A binder for this site on the GreA/GreB family elongation factor from Alphaproteobacteria has to cover small nonpolar patches set among acidic and basic side chains, while finding partners for the exposed backbone of several loops. Every verdict on binding here comes from a computed assessment of a modelled structure, and nothing is measured.

Target sequence: MSRAFVKEDSDAPPPPPLPRTVSDAPNRVTPRGLRLIEEEVARLEQQLAAADEEGRPLIERDLDYWRLRRNTAHVERPPEDASSVAFGTQVDLIRDGKPMTIRIVGEDEADPKTGDIAWTSPLVTAIEELKPGDTTEFEAGGRIQELEIVSVSAVDR

Starting minibinder, 76 residues: MVRIREFLERFRREAGDDRSEEERDLEDLMYMYFGDLIERGGEDPEEYLSPTEERIFEAFEERLEAAAERRRRRAA

A model of the two together, with the target as the first chain:
């Protein structure tokens, strides 16, 4: 350690972990999304209460993130008229001839295992406001894919 | 994002032109979730993913590793 003899040496406590990255976008959440965020806060608070000195900094880092997300959350209900691709809608689409179903949700609700995708994602940005029957192209990673909107409905969760 | 880019670069290198349709489809889907964050790669290596970004990446990592294993078993 280049400054070991200026009172900082190998006995010094490890530096705190770097903060988690936080999105600059508005924190739009579904009602379910708010519950998920609140559950994460509660879970991490329990972990913190049980943590030893070595485990605390990582838990605190993540708790800072989730508390901020709870505090900035703006709950948005699914639209009553789900006629176009928007926050809170489920979209059935054809991607290069293959069917695909997504649900457009808040950033912390995204889960590729269930088809939940953030309203800020590149896919949603490319299809926002489209209606059944509309087509567009999605270009990324040196590839172009054709997208067709088949149906739009309100997310019911 | 350096972690995600390095994973994809390694994955492409190991499979070369033999990537399966399943692997290519998963990569395409990753771009739909992450977009140009994968390509920019210029973020400070010490910068951490959000907890959600980390979870999403780990889900893709698991699926891609499984798809690669299926490809390797067919080649054997």
């Amino acid at each position: 350690m280049s400054r070991a003899f200026v009172k900082e040496d190998s006995d010094a406590p490890p530096p705190p972990p770097l903060p988690r990255t936080v999105s600059d976008a508005p924190n739009r959440v579904t009602p379910r999304g708010l519950r998920l965020i609140e559950e994460e806060v509660a879970r991490l608070e329990q972990q913190l209460a049980a943590a030893d000195e070595e485990g605390r900094p990582l838990i605190e880092r993540d708790l800072d993130y989730w508390r901020l997300r709870r505090n900035t959350a703006h709950v948005e209900r699914p639209p009553e008229d789900a006629s176009s691709v928007a926050f809170g809608t489920q979209v059935d689409l054809i991607r290069d001839g293959k069917p695909m179903t997504i649900r457009i949700v808040g950033e912390d609700e995204a889960d590729p295992k269930t088809g939940d995708i953030a309203w800020t994602s590149p896919l949603v940005t490319a299809i926002e406001e489209l209606k059944p029957g509309d087509t567009t192209e999605f270009e990324a990673g040196g590839r172009i894919q054709e997208l067709e909107i088949v149906s739009v409905s309100a997310v019911d969760r | 994002m350096v972690r995600i880019r390095e994973f994809l670069e390694r994955f492409r290198r190991e499979a070369g032109d033999d990537r399966s349709e399943e692997e290519r489809d998963l990569e395409d889907l990753m771009y739909m979730y992450f977009g140009d964050l994968i390509e920019r790669g210029g973020e400070d290596p010490e910068e951490y993913l959000s907890p959600t970004e980390e979870r999403i990446f780990e889900a893709f990592e698991e699926r891609l590793e499984a798809a690669a294993e299926r490809r390797r078993r067919r080649a054997a």

At the start, binder helix 2 lies against the target's strands around Arg95 and Phe138. The following loop runs past target Thr21, and helix 3 spans from target Arg20 and Tyr65 to Pro112. Each round mutates the current lead, initially this design, and is judged against it.

Round 1 introduces Tyr31Trp and Arg63Met, and predicted affinity is higher. On helix 2, the larger indole covers target Ala140 and Gly141 as tyrosine did. On helix 3, Arg63 only grazes target Pro112, whereas methionine packs against Pro112 and Lys113, plausibly suiting that lysine better than another positive charge. Either mutation could be responsible, and both pass into the current lead.

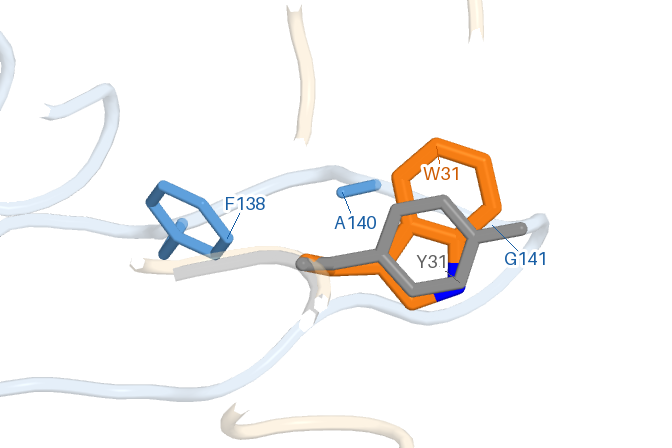
Tyr31Trp beside target Phe138, Ala140 and Gly141, with the old side chain gray, the new one orange and target residues blue. Each close-up shows one of several predicted models, with close polar atoms joined by dashes; the text counts only contacts that most of the models share.

Round 2 pairs Met32Phe with Ser50Thr and is predicted to be tolerated, without gain. On helix 2, phenylalanine keeps methionine's contacts with target Arg95, Leu123 and Phe138 and adds Met100 and Gln145. Binder loop residue 50 moves from target Tyr65 to Thr21, Val22 and Ser23, while binder Tyr48 loses its backbone hydrogen bond to target Thr21. Gains and losses may cancel, and the current lead stays.

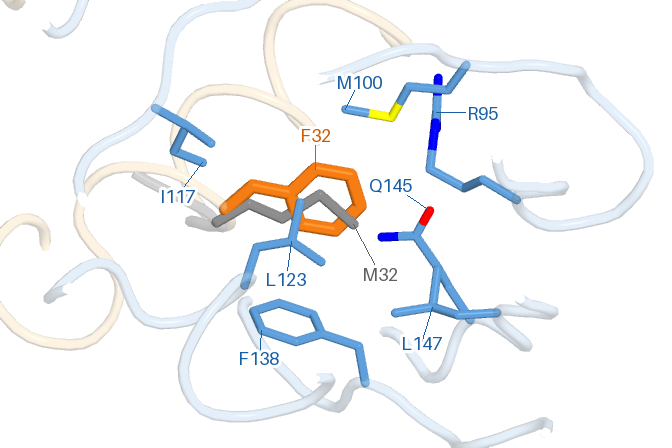
Met32Phe among target Arg95, Met100, Leu123 and Phe138.

With Tyr48His, Pro51Ile, Glu54Leu and Glu62Arg, round 3 has lower predicted affinity. Isoleucine retains proline's packing at the start of helix 3, but Leu54 gives up the salt bridge to target Arg20, and Arg62 replaces the bridge to target Lys113 with a like charge. Poorer charge pairing is a likely cause.

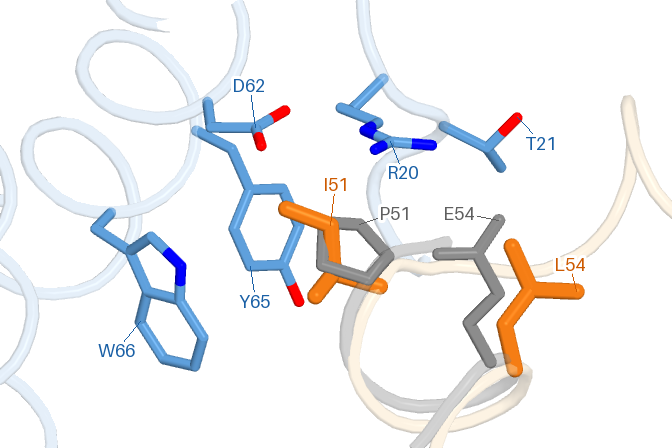
Pro51Ile and Glu54Leu near target Arg20, Tyr65 and Trp66.

Asp28Val and Met32Phe, in round 4, leave predicted affinity about level. On helix 2, valine trades aspartate's salt bridge with target Arg143 for packing against Arg95, and phenylalanine again reaches target Met100. That bridge appears dispensable in this setting, but neither mutation is adopted here.

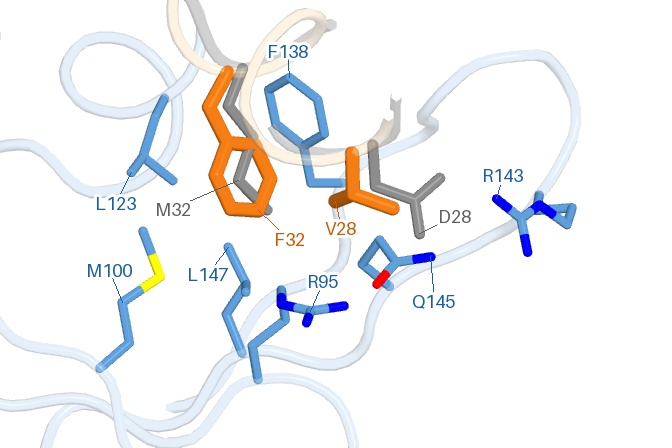
Met32Phe and Asp28Val with target Arg95, Met100 and Arg143.

Round 5 combines Met1Glu, Trp31Ile, Pro51Tyr and Thr52Asn, which are predicted to be severely damaging. The binder's first residue leaves target Arg20 and Arg61, and Ile31 loses target Gly141. Tyr51 lacks proline's packing against target Tyr65 and Trp66, while residue 52 switches its hydrogen bond from target Asp108 to Tyr65. The whole binder shifts, so blame is hard to assign.

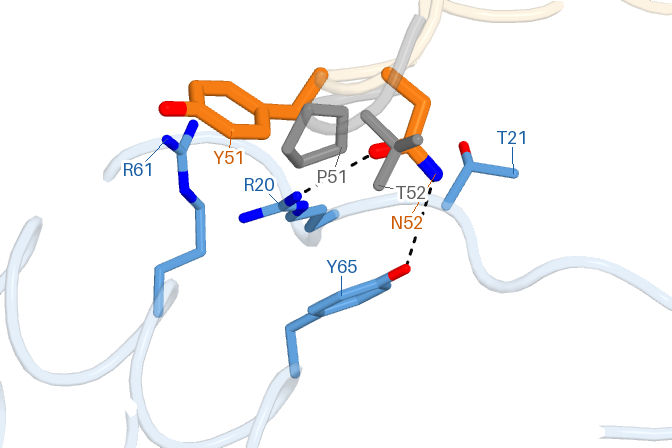
Pro51Tyr and Thr52Asn near target Arg20 and Tyr65, with the old binder laid onto the new pose.

After Pro51Trp and Ile56Tyr in round 6, the design is far less likely to bind, by the model. Both aromatics keep their predecessors' partners, yet binder Tyr33 and Tyr48 lose hydrogen bonds to target Asp116 and Thr21, respectively. Extra bulk on helix 3 may unseat contacts elsewhere.

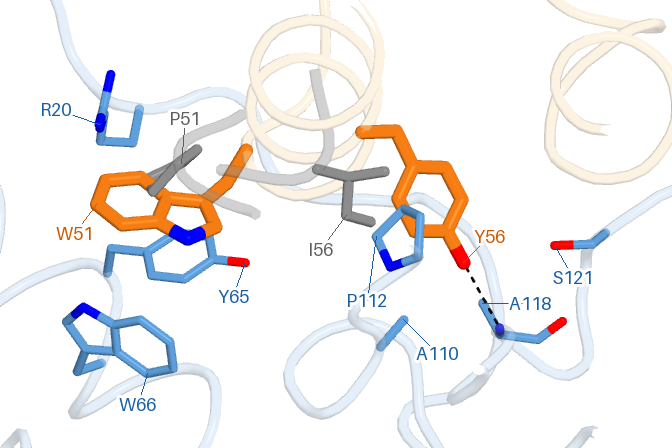
Pro51Trp and Ile56Tyr with target Tyr65, Trp66, Ala110 and Pro112.

In round 7, Asp28Ser and Tyr33Arg give much lower predicted affinity. Binder Tyr33, on helix 2, lies against target Asp111, Pro112, Asp116 and Ile117 and hydrogen bonds to the Asp116 backbone. Arginine makes only glancing contacts despite the nearby acids, suggesting that fit matters more than charge there. Serine also drops the bridge to target Arg143.

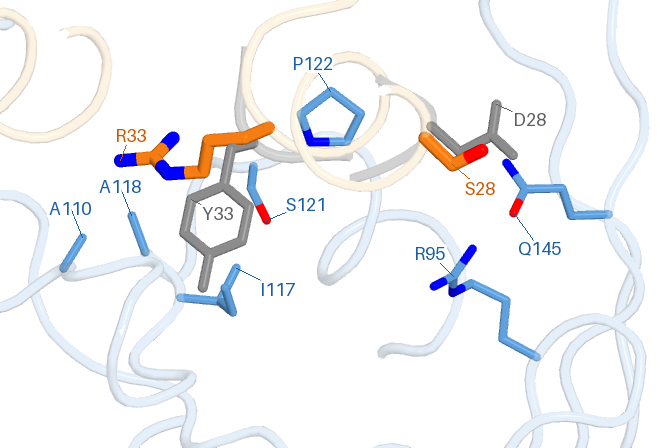
Tyr33Arg and Asp28Ser near target Arg95, Ile117, Ser121 and Gln145.

Glu21Ala, Met32Gln, Ser50Asp and Pro51Asn make up round 8, and predicted affinity falls steeply. Alanine removes a helix 2 salt bridge to target Lys98. Gln32 brings a polar amide to target Leu123 and Phe138 and loses the backbone hydrogen bond to Leu123, while Asp50 sits near the like-charged target Glu107. New hydrogen bonds from binder Asn51 apparently cannot compensate.

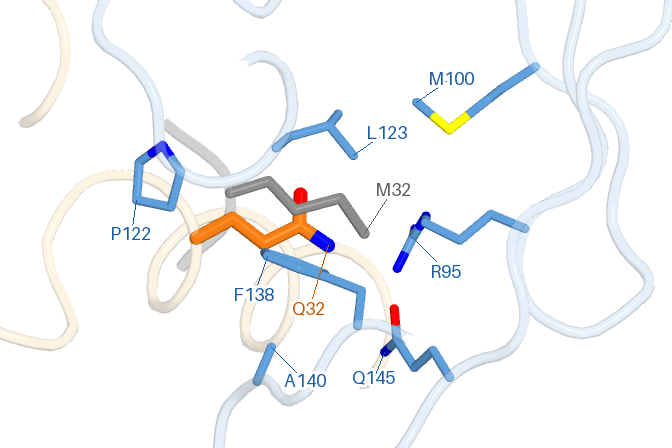
Met32Gln beside target Leu123, Phe138 and Gln145.

Round 9 tests Met1Val with Tyr33Lys, a pair predicted to be very damaging. Neither new residue settles against the target, so the packing of both old ones disappears. A flexible lysine is probably a poor substitute for a flat ring against the target's Pro112 loop.

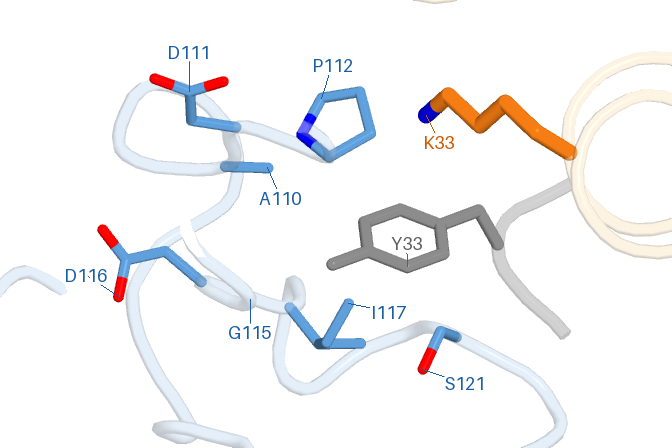
Tyr33Lys by target Asp111, Pro112, Asp116 and Ile117.

For round 10, Glu21Asp, Asp25Thr, Gly35Glu and Glu62Phe make binding much less likely in the model. The shorter Asp21 and neutral Thr25 lose their bridges to target Lys98, and Phe62 loses the one to target Lys113. Glu35 gains contact with target Ala140, but binder Met32 loses its backbone bond to target Leu123, perhaps because a side chain in place of glycine displaces helix 2.

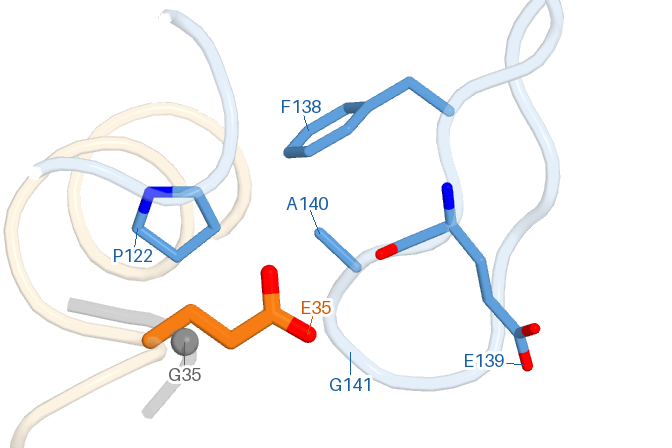
Gly35Glu near target Pro122, Glu139 and Ala140.

Round 11 brings Met32Lys and Tyr33Val, with far lower predicted affinity. Both positions abandon their usual partners and hydrogen bonds: lysine meets target Gly97, and valine meets target Ile94 and Pro99. A charge and a small branched side chain seem unable to hold this stretch of helix 2 in place.

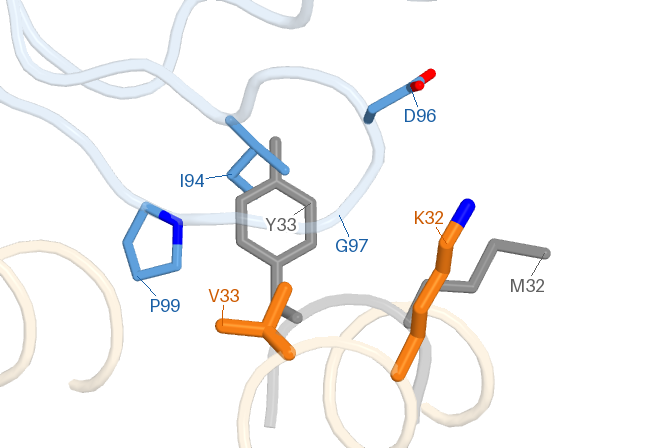
Met32Lys and Tyr33Val near target Ile94, Gly97 and Pro99, with the old binder laid onto the new pose.

Met1Gln, Trp31Leu, Ser50Glu and Phe60Leu, in round 12, are predicted to be damaging. Gln1 only brushes target Arg20, Leu31 exchanges target Gly141 for Arg143, and Glu50 leaves target Tyr65 for Thr21 and Ser23. Leu60, on helix 3, still meets target Pro112. With binder Tyr48 also losing its backbone bond, several small losses may add up.

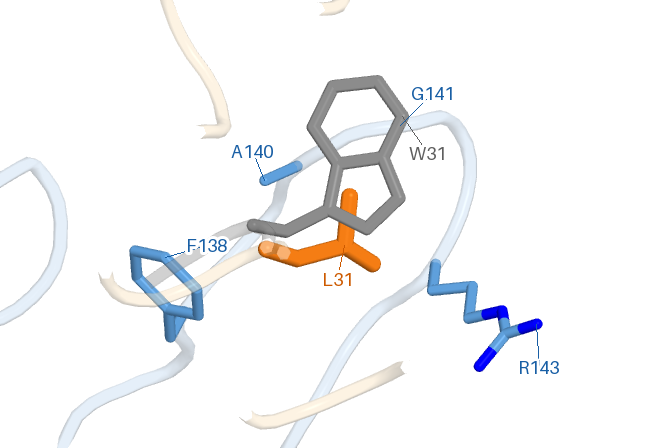
Trp31Leu beside target Ala140, Gly141 and Arg143.

Round 13 couples Met32Ile with Phe60Leu, and predicted affinity is lower. Both keep their packing partners, but Ile32 lacks the backbone hydrogen bond to target Leu123. Branching near the backbone may hinder that bond, although the smaller Leu60 could also cover target Pro112 less well.

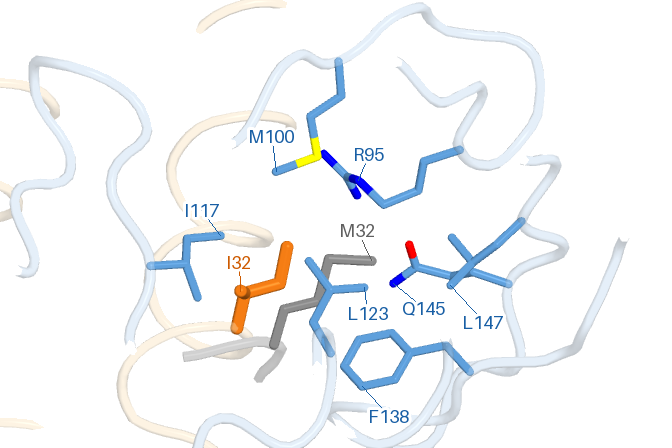
Met32Ile among target Arg95, Leu123 and Phe138.

In round 14, Tyr33Leu and Glu54Leu are predicted to be strongly damaging. Leu33 rests against target Ile117 and Leu123, but it no longer covers Pro112 and has no hydroxyl to offer the Asp116 backbone. Leu54 again forfeits the salt bridge to target Arg20. Nonpolar character alone seems unable to stand in for this pair of polar contacts.

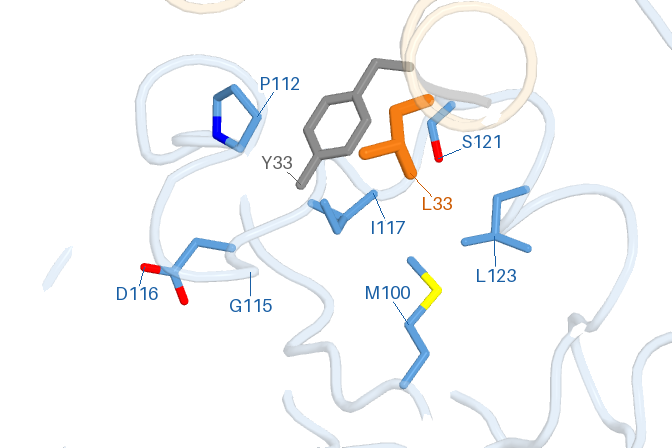
Tyr33Leu near target Pro112, Asp116, Ile117 and Leu123.

With Met32Trp and Glu69Arg, the round 15 design is less likely to bind, by the model. Tryptophan keeps methionine's contacts and adds target Met100, Leu147 and a hydrogen bond to Gln145. Binder residue 69, on helix 3, has no lasting target contact in either form. The contacts do not readily explain the decline.

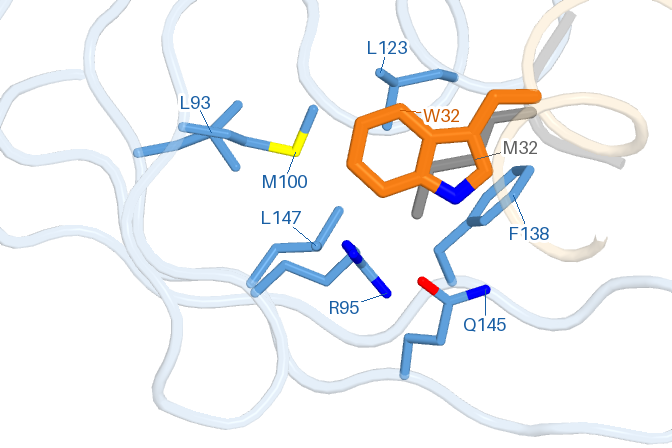
Met32Trp among target Met100, Leu123, Phe138, Gln145 and Leu147.

Round 16 applies Glu47Asn, Pro51Ile, Arg55Tyr and Phe60Asp, and predicted affinity is far lower. The model cannot place this binder reliably, so its new contacts are unknown. In the current lead, loop residue Glu47 only skims target Thr21, but Pro51 lies against target Tyr65 and Trp66, Arg55 hydrogen bonds to the backbone of target Asp108 and Ala110, and Phe60 covers target Pro112. Changing these three together may leave helix 3 without a grip.

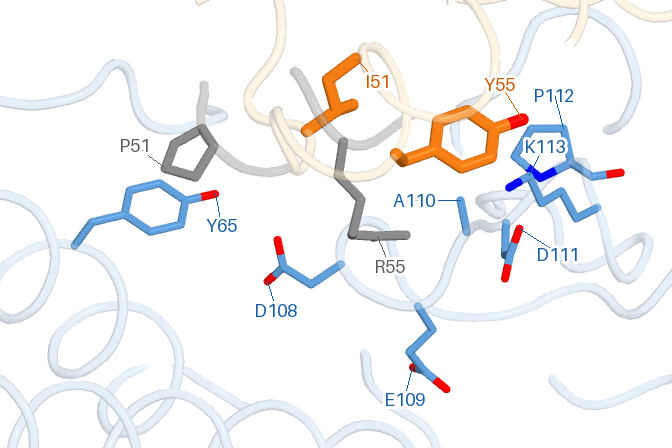
Pro51Ile and Arg55Tyr near target Tyr65, Asp108 and Ala110, with the variant laid onto the earlier design's pose.

Asp28Val, Met32Phe, Ser50Thr and Thr52Ser come together in round 17, and the set is predicted to be advantageous. Val28 again exchanges target Arg143 for Arg95, and Phe32 adds target Met100 while keeping the backbone bond to Leu123. Thr50 moves from target Tyr65 to Thr21, this time with binder Tyr48's hydrogen bond intact. Ser52 keeps threonine's hydrogen bond to target Asp108 without its packing. The first three mutations were merely tolerated in earlier pairs, so the gain may come from Thr52Ser or from the combination. All four enter the current lead.

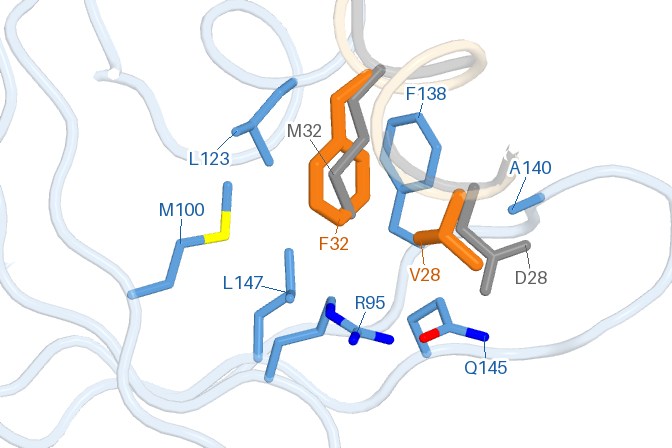
Met32Phe and Asp28Val with target Arg95, Met100, Phe138 and Gln145.

After Glu27Gln, Leu29Glu, Tyr33Phe and Ile56Phe in round 18, modelled binding is much less likely. On helix 2, residue 27 stays clear of the target, while residue 29 goes from light contacts to a salt bridge with target Arg95. Phe33 loses the hydrogen bond to target Asp116 and the packing against Asp111 and Pro112, as the larger Phe56 spreads onto target Asp111 and Ile117. The missing hydroxyl, crowding between the two rings, or both could be responsible.

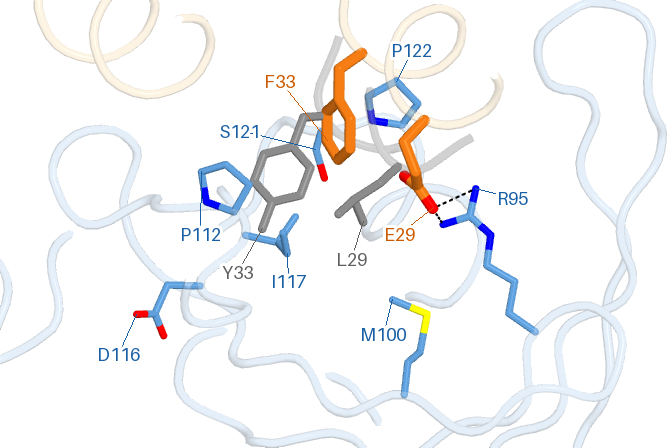
Tyr33Phe and Leu29Glu near target Arg95, Pro112, Asp116 and Ile117.

The best design overall is that of round 17, carrying Asp28Val, Tyr31Trp, Met32Phe, Ser50Thr, Thr52Ser and Arg63Met. Its predicted affinity is far higher than that of the starting design, and its interface is modelled with confidence.

Final sequence: MVRIREFLERFRREAGDDRSEEERDLEVLMWFYFGDLIERGGEDPEEYLTPSEERIFEAFEEMLEAAAERRRRRAA

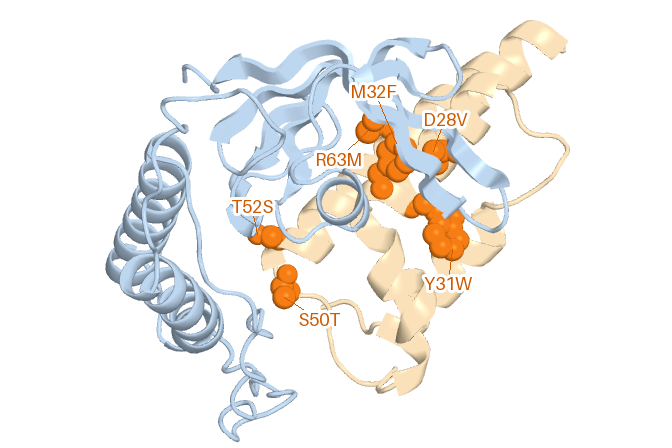
The whole final complex, with the target pale blue, the binder pale orange and the side chains that differ from the start as orange spheres.

Against this target, the predictions favor an aromatic cluster on binder helix 2: Trp31 over target Ala140 and Gly141, phenylalanine or methionine at 32 against target Leu123 and Phe138, and Tyr33 with its hydrogen bond to the target's Asp116 backbone. On helix 3 they favor proline at 51, a small hydroxyl side chain at 52 for target Asp108, Arg55 for the backbone of that same stretch, and nonpolar residues at 56, 60 and 63 around target Pro112. Binder acids complete the modelled interface, with Glu21 and Asp25 facing target Lys98, Glu54 facing target Arg20 and Glu62 facing target Lys113.

The predictions disfavor replacing binder Tyr33 or Pro51, putting a polar, charged or beta-branched side chain at 32, and removing or reversing those acidic charges. Enlarging residue 32 to tryptophan shows no predicted benefit either. Since every round changes several residues, each of these preferences is an inference from mutations made together.